Scientist: The target is an L,D-TPase catalytic domain-containing protein from unclassified Candidatus Aminicenantes: MADSKKRGGTALIVSKLERRLAVYKNGNLFRTYDIGLGFNGLADKRYAGDNATPEGRYAIVRKIPSSLYHKALLINYPNDEDRRWFARERAKGNIPRSVGIGGDIEIHGGGQDSLTRGCVSLDNDKMDELYALVTVGTPVTIIGTMELENYVLKTIKDD

The starting binder is a nanobody: DVQLQESGGGSVQAGGSLTLSCTASGLISSDYRMGWYRQAPGKERELIATITSYGIPRYKDSVQGRFIITRDNTGDNTKSTVTLQMNRLKPEDTAVYYCNTLNYRTGEETWGQGTRVTVSS

Predicted structure:
């Protein structure tokens, strides 16, 4: 929400708790979609193969018009915060040496009720709509256990 | 820059097999997904198989169960080779096949020159 106000553009908020993706334009709620998440429920993604959907502030870095799952939007997981966390935990010995941080997290079609390995999935017709609404650079915030409305209110208050 | 070297195409009768290979260099292997697209005559290019930097394969429904993608990262995280084993080939698999890399961090893509596969009935 705040990001869409700042640039007069579009921003996405993914609520893992509510299994919804919200599109904001110019700071106003424009659309919501039902979504599928990683198989590992509400856990934040920490490494490759954990089947979790990551939490944090991301951006779309690529639009893929012909994906295995209809259309796809690649986000920049892992971001710098993810990489710093992973490096610290590995230095502490908390992450097995055989495990990498992961990547290839997308928002894609294929069905809103699908379980994924960490991607966010929508029904194909909803993915067509979303794909047309966003550009490379569109902010994507993924929140874990906080409800979407409470997150938006908190963001406004903290500004 | 990422450099791609493709090999392995050719002609085969329906029911046959072919293996395509693609070696990517000039990259940080852990940052890249690799995959194969194909373009049949008069058709749009379509993604048919991907494999993550950590070896997780995914397939388009039309090739699931017939094609096997594998990946080997070497050169101390600087080189990746992907292989597409294509089994039980059908005339509709006739296409130019393109190796592709996709950077997870930046969204940058690199494409191979294309490898022709012809499946005769």

Numbering runs sequentially along each chain, without an antibody scheme. Where does the binder sit?

Colleague: On target strands carrying R62, L74 and E106, with loops contributing A48, L68, G100, D104 and R117, and a helical stretch supplying R83. The structures, like every gain, loss or tie in binding, are computed rather than measured.

Scientist: In CDR2, binder R58 lies near another positive charge, target R117. What's the verdict on R58Q?

Colleague: Neutral. Predicted binding is about the same, so the starting design remains the parent, our best so far. Q58 rests against target Y69, while binder L47 loses its contact with target S67. Any relief from repulsion may be offset by that loss.

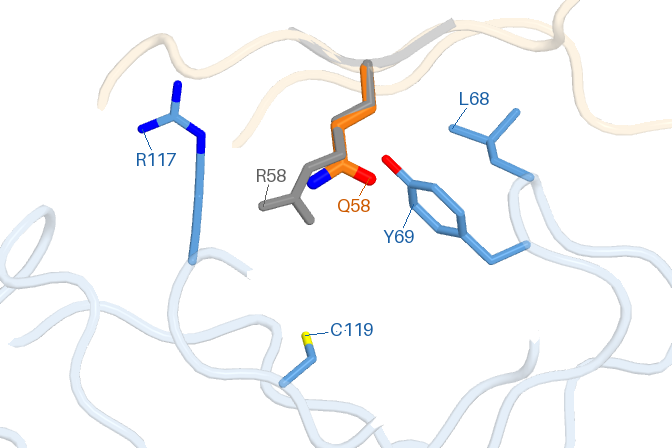
R58Q, with the old side chain gray, the new one orange, and target L68, Y69, R117 and C119 blue. Throughout, dashed lines are the polar contacts of just the one model drawn; some don't hold up in repeat predictions, and the text doesn't count them.

Scientist: Binder R105, in CDR3, also sits near a like charge, target R83. Does R105F weaken or strengthen the association?

Colleague: It greatly weakens it in the prediction. No reliable pose emerges, so contacts can't explain why. Perhaps this polar patch suits a flexible, charged side chain better than a hydrophobic ring.

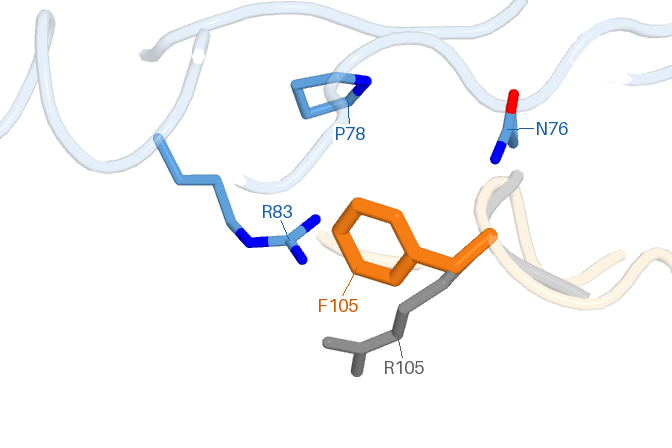
R105F beside target N76, P78 and R83.

Scientist: Binder Y104, in CDR3, lies against target G103 and D104. Is it true that Y104K binds more poorly than the parent?

Colleague: Yes, it is predicted to bind far more poorly, and its placement is uncertain. Lysine could in principle pair with the aspartate, but apparently that can't replace a broad ring lying against the loop.

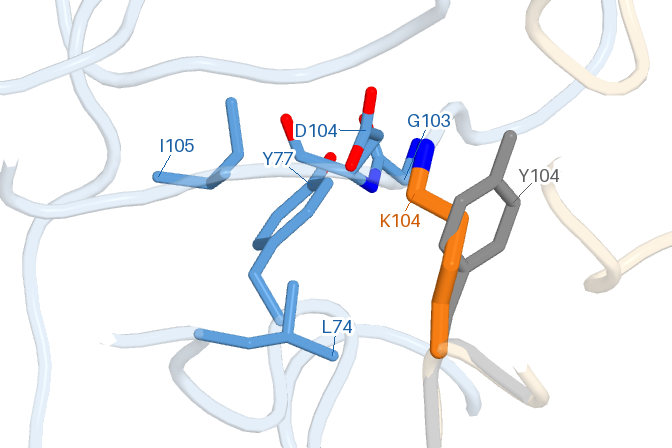
Y104K laid onto the earlier pose, with target L74, Y77, G103 and D104.

Scientist: Binder E109, in CDR3, touches target R62 and forms a salt bridge with it. Is binding preserved, improved or reduced following E109K?

Colleague: Sharply reduced, by the computation, with no dependable pose. Reversing the charge probably turns attraction to that arginine into repulsion.

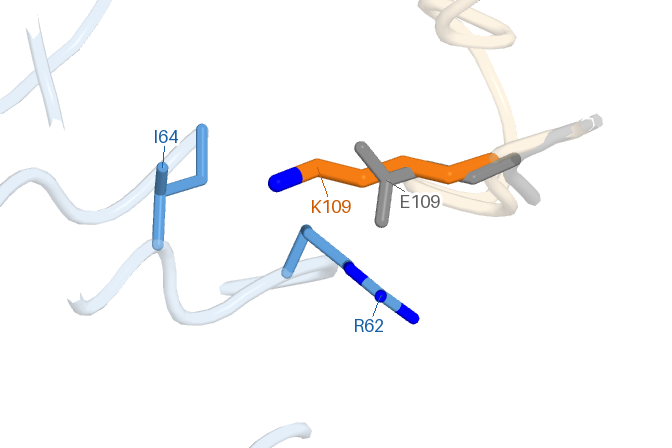
E109K laid onto the earlier pose, with target R62 and I64.

Scientist: Binder L102, in CDR3, makes a hydrophobic contact with target L74. With L102F, is binding tightened or loosened?

Colleague: Much loosened, by the look of the prediction, which can't place this variant with confidence. Phenylalanine is also hydrophobic, so its larger, stiffer shape is the likely problem.

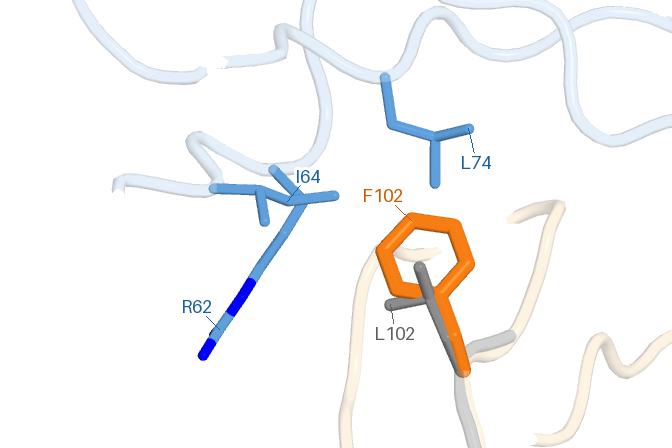
L102F laid onto the earlier pose, with target R62, I64 and L74.

Scientist: Back to binder E109 and its salt bridge with target R62. Should I expect E109V to boost binding?

Colleague: No, expect a decline. The pose shifts, and V109 meets target V152 and T155 instead. Binder L47 leaves target S67, and binder R58 moves away from target R117. Since both a neutral and a positive replacement fare worse, the salt bridge probably helps position the binder.

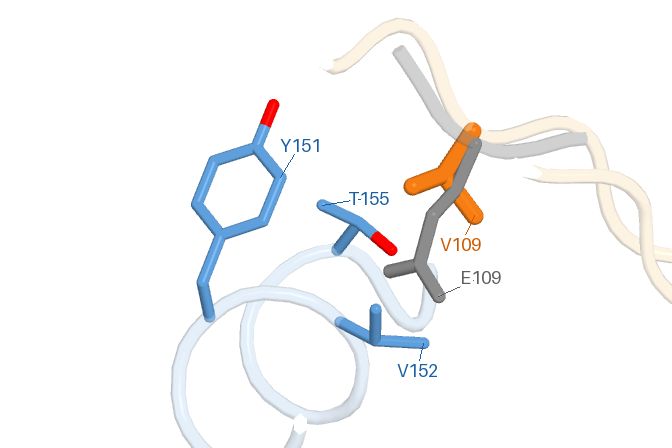
E109V, with the old binder laid onto the new pose, beside target Y151, V152 and T155.

Scientist: Binder T50, in CDR2, only grazes target L68. What's the verdict on T50K?

Colleague: Favourable: predicted binding improves, and this variant becomes the parent. K50 lies against target L68 and forms salt bridges with target D104 and E106. Lysine seems to suit both surfaces, its hydrocarbon stem covering the leucine while its amine reaches the acids.

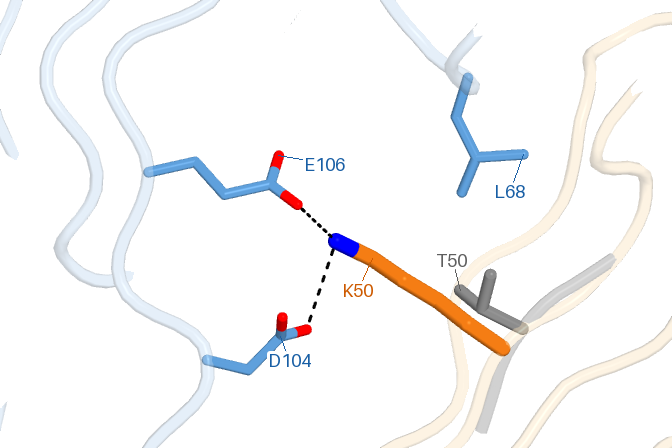
T50K with target L68, D104 and E106.

Scientist: In CDR1, binder D31 has a salt bridge to target R83. Does D31S weaken or strengthen the association?

Colleague: It weakens it severely in the model, leaving no trustworthy pose. Serine is polar but uncharged, which suggests that the charge pairing matters here.

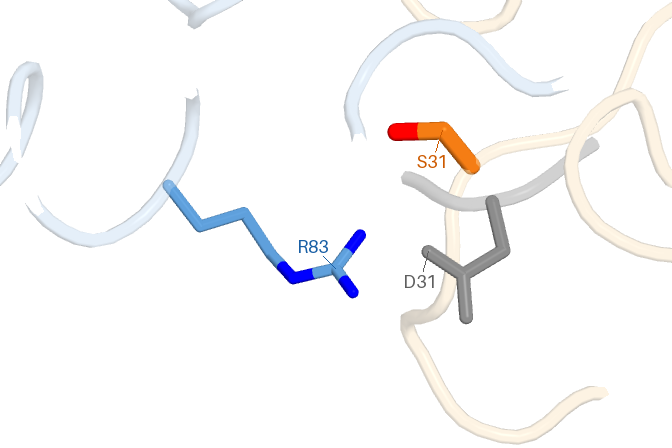
D31S beside target R83.

Scientist: Binder Y54, in CDR2, rests on target A48, G100 and G102. Is binding preserved, improved or reduced following Y54D?

Colleague: Improved, according to the prediction, so the parent now carries T50K/Y54D. D54 still meets target A48 and G100 but gives up G102. The ring appears dispensable, though with no new salt bridge, the contacts don't explain the gain.

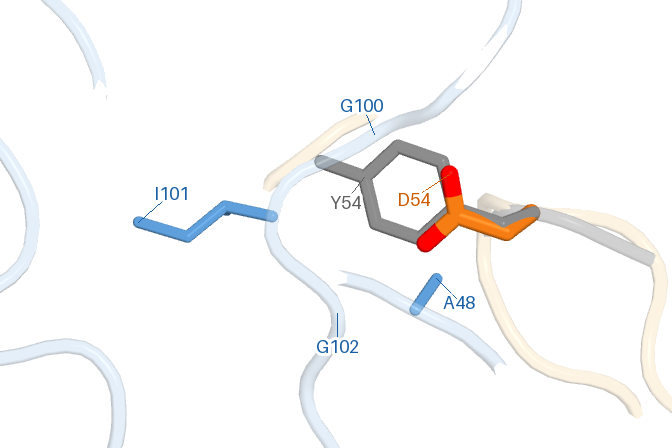
Y54D with target A48, G100, I101 and G102.

Scientist: Binder T106, in CDR3, just brushes target V61. With T106R, is binding tightened or loosened?

Colleague: Seemingly neither, as modelled, and the parent stays. The arginine makes the same glancing contact, so this side chain probably contributes little.

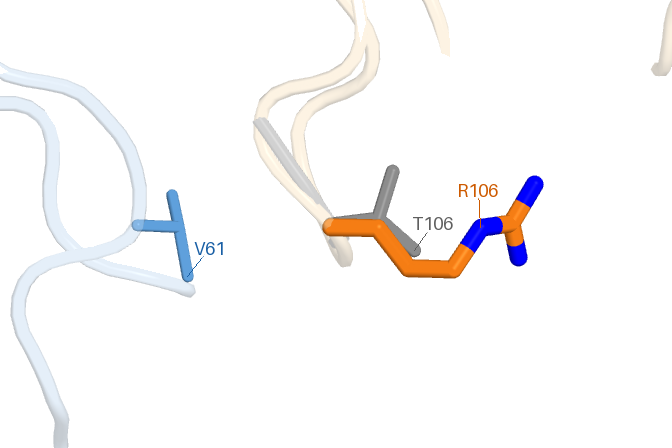
T106R beside target V61.

Scientist: Binder D54 now sits against target A48 and G100. Should I expect D54T to boost binding?

Colleague: No, expect it to fall, so D54 stays. Threonine keeps target A48 but loses G100. Aspartate outperforms both a large and a small neutral residue, hinting that its charge or particular shape counts for more than size alone.

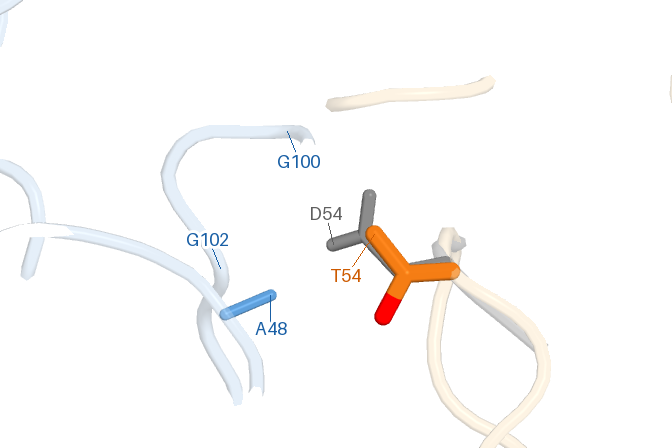
D54T with target A48, G100 and G102.

Scientist: Binder Y104 still covers target G103 and D104. What's the verdict on Y104S?

Colleague: Unfavourable, with weaker predicted binding. Serine only skims target V61, L74, I75, N76, Y77 and D104. It is probably too small to fill the space the ring occupies.

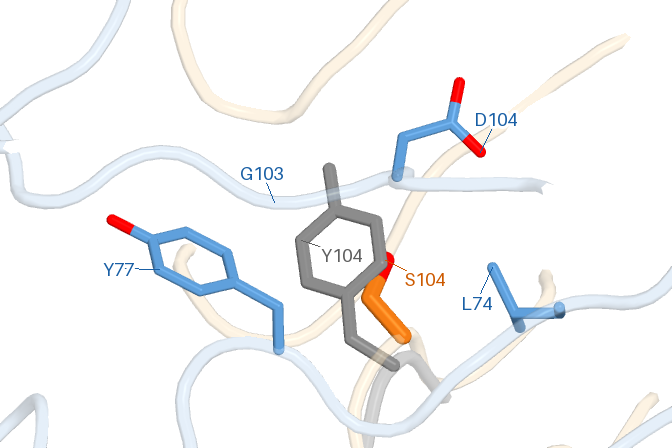
Y104S with target L74, Y77, G103 and D104.

Scientist: And Y104K in the T50K/Y54D parent, replacing that same ring on target G103 and D104? Would I be right that it binds more poorly?

Colleague: Yes, computed binding again drops steeply, without a convincing pose. Lysine costs more than serine, perhaps because it adds a charge in a confined space as well as removing the ring.

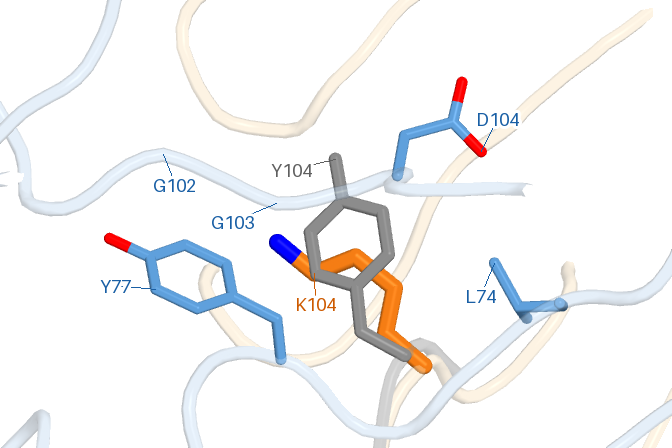
Y104K with target L74, Y77, G102, G103 and D104.

Scientist: In this parent, binder R58 presses against target R117 despite their like charges. Is binding preserved, improved or reduced following R58Q?

Colleague: Preserved, in the prediction, and the parent keeps R58. Glutamine makes only light contact with target L68 and Y69. Reduced repulsion and lost packing may roughly cancel.

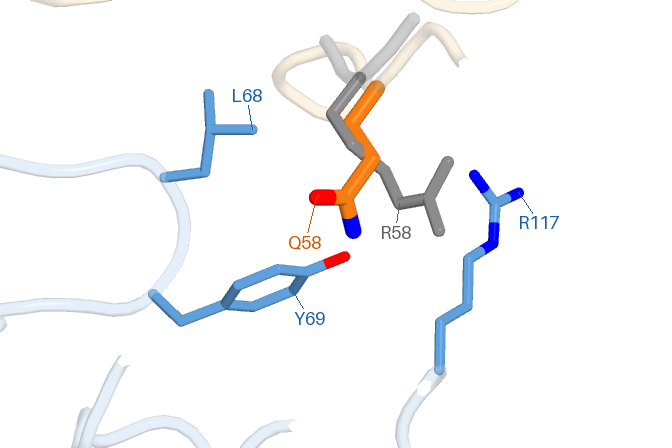
R58Q with target L68, Y69 and R117.

Scientist: Binder G107, in CDR3, makes a backbone hydrogen bond to target R62. With G107S, is binding tightened or loosened?

Colleague: Greatly loosened, going by the model, which offers no reliable arrangement. The loop may need a backbone shape that favours glycine, or there may be no room for a side chain.

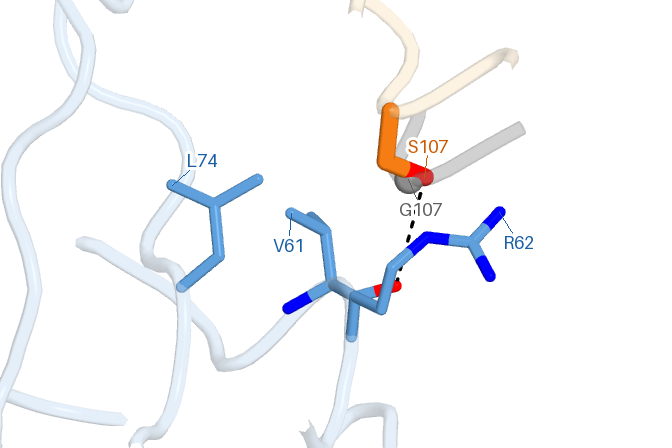
G107S with target V61, R62 and L74.

Scientist: Binder R33, in CDR1, lies against target D104 and forms salt bridges with it and target E106. Should I expect R33K to boost binding?

Colleague: No, expect a large decline. Lysine keeps the packing and the salt bridges, so the contacts don't account for it. Arginine's flat guanidinium group may offer a hydrogen-bond geometry that an amine can't match.

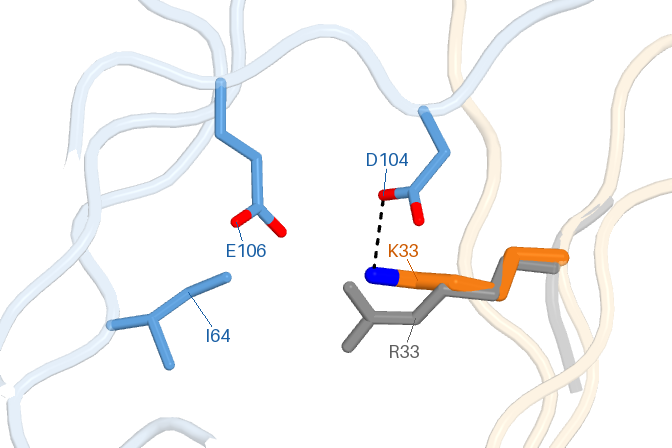
R33K with target I64, D104 and E106.

Scientist: Which design comes out best overall?

Colleague: T50K/Y54D, which is predicted to bind far better than the start, with moderate confidence in its interface: DVQLQESGGGSVQAGGSLTLSCTASGLISSDYRMGWYRQAPGKERELIAKITSDGIPRYKDSVQGRFIITRDNTGDNTKSTVTLQMNRLKPEDTAVYYCNTLNYRTGEETWGQGTRVTVSS

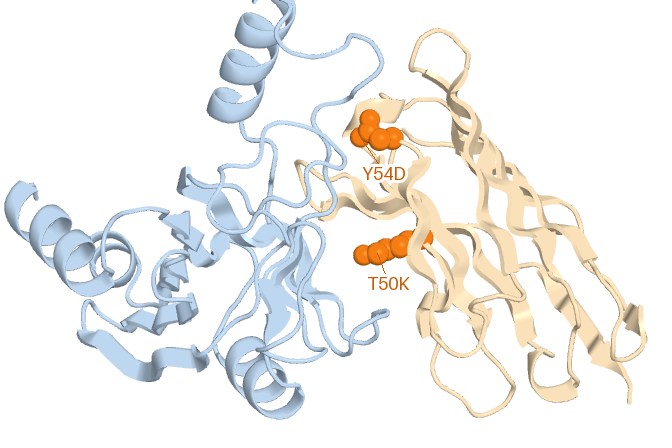
The final complex, with the target pale blue, the binder pale orange, and the T50K/Y54D side chains as orange spheres.

Scientist: So what does this target want from a binder?

Colleague: The predictions favour matching its charges patch by patch. Binder R33 and K50 engage target D104 and E106, with arginine preferred at 33. Acidic binder residues D31 and E109 pair with target R83 and R62, respectively.

They also favour a close fit: binder L102 against target L74 and R62, binder Y104 over target G103 and D104, binder G107 with its backbone bonded to target R62, and binder D54 beside target A48 and G100.

In the binder, they argue against removing those salt bridges, enlarging L102 or G107, or trading Y104 for a small or positive residue. Nearby like charges aren't automatically worth removing. Binder position 58 tolerates glutamine without gain, and arginine is much preferred to phenylalanine at 105, where in the final model it touches target R83 and forms a salt bridge with target D80.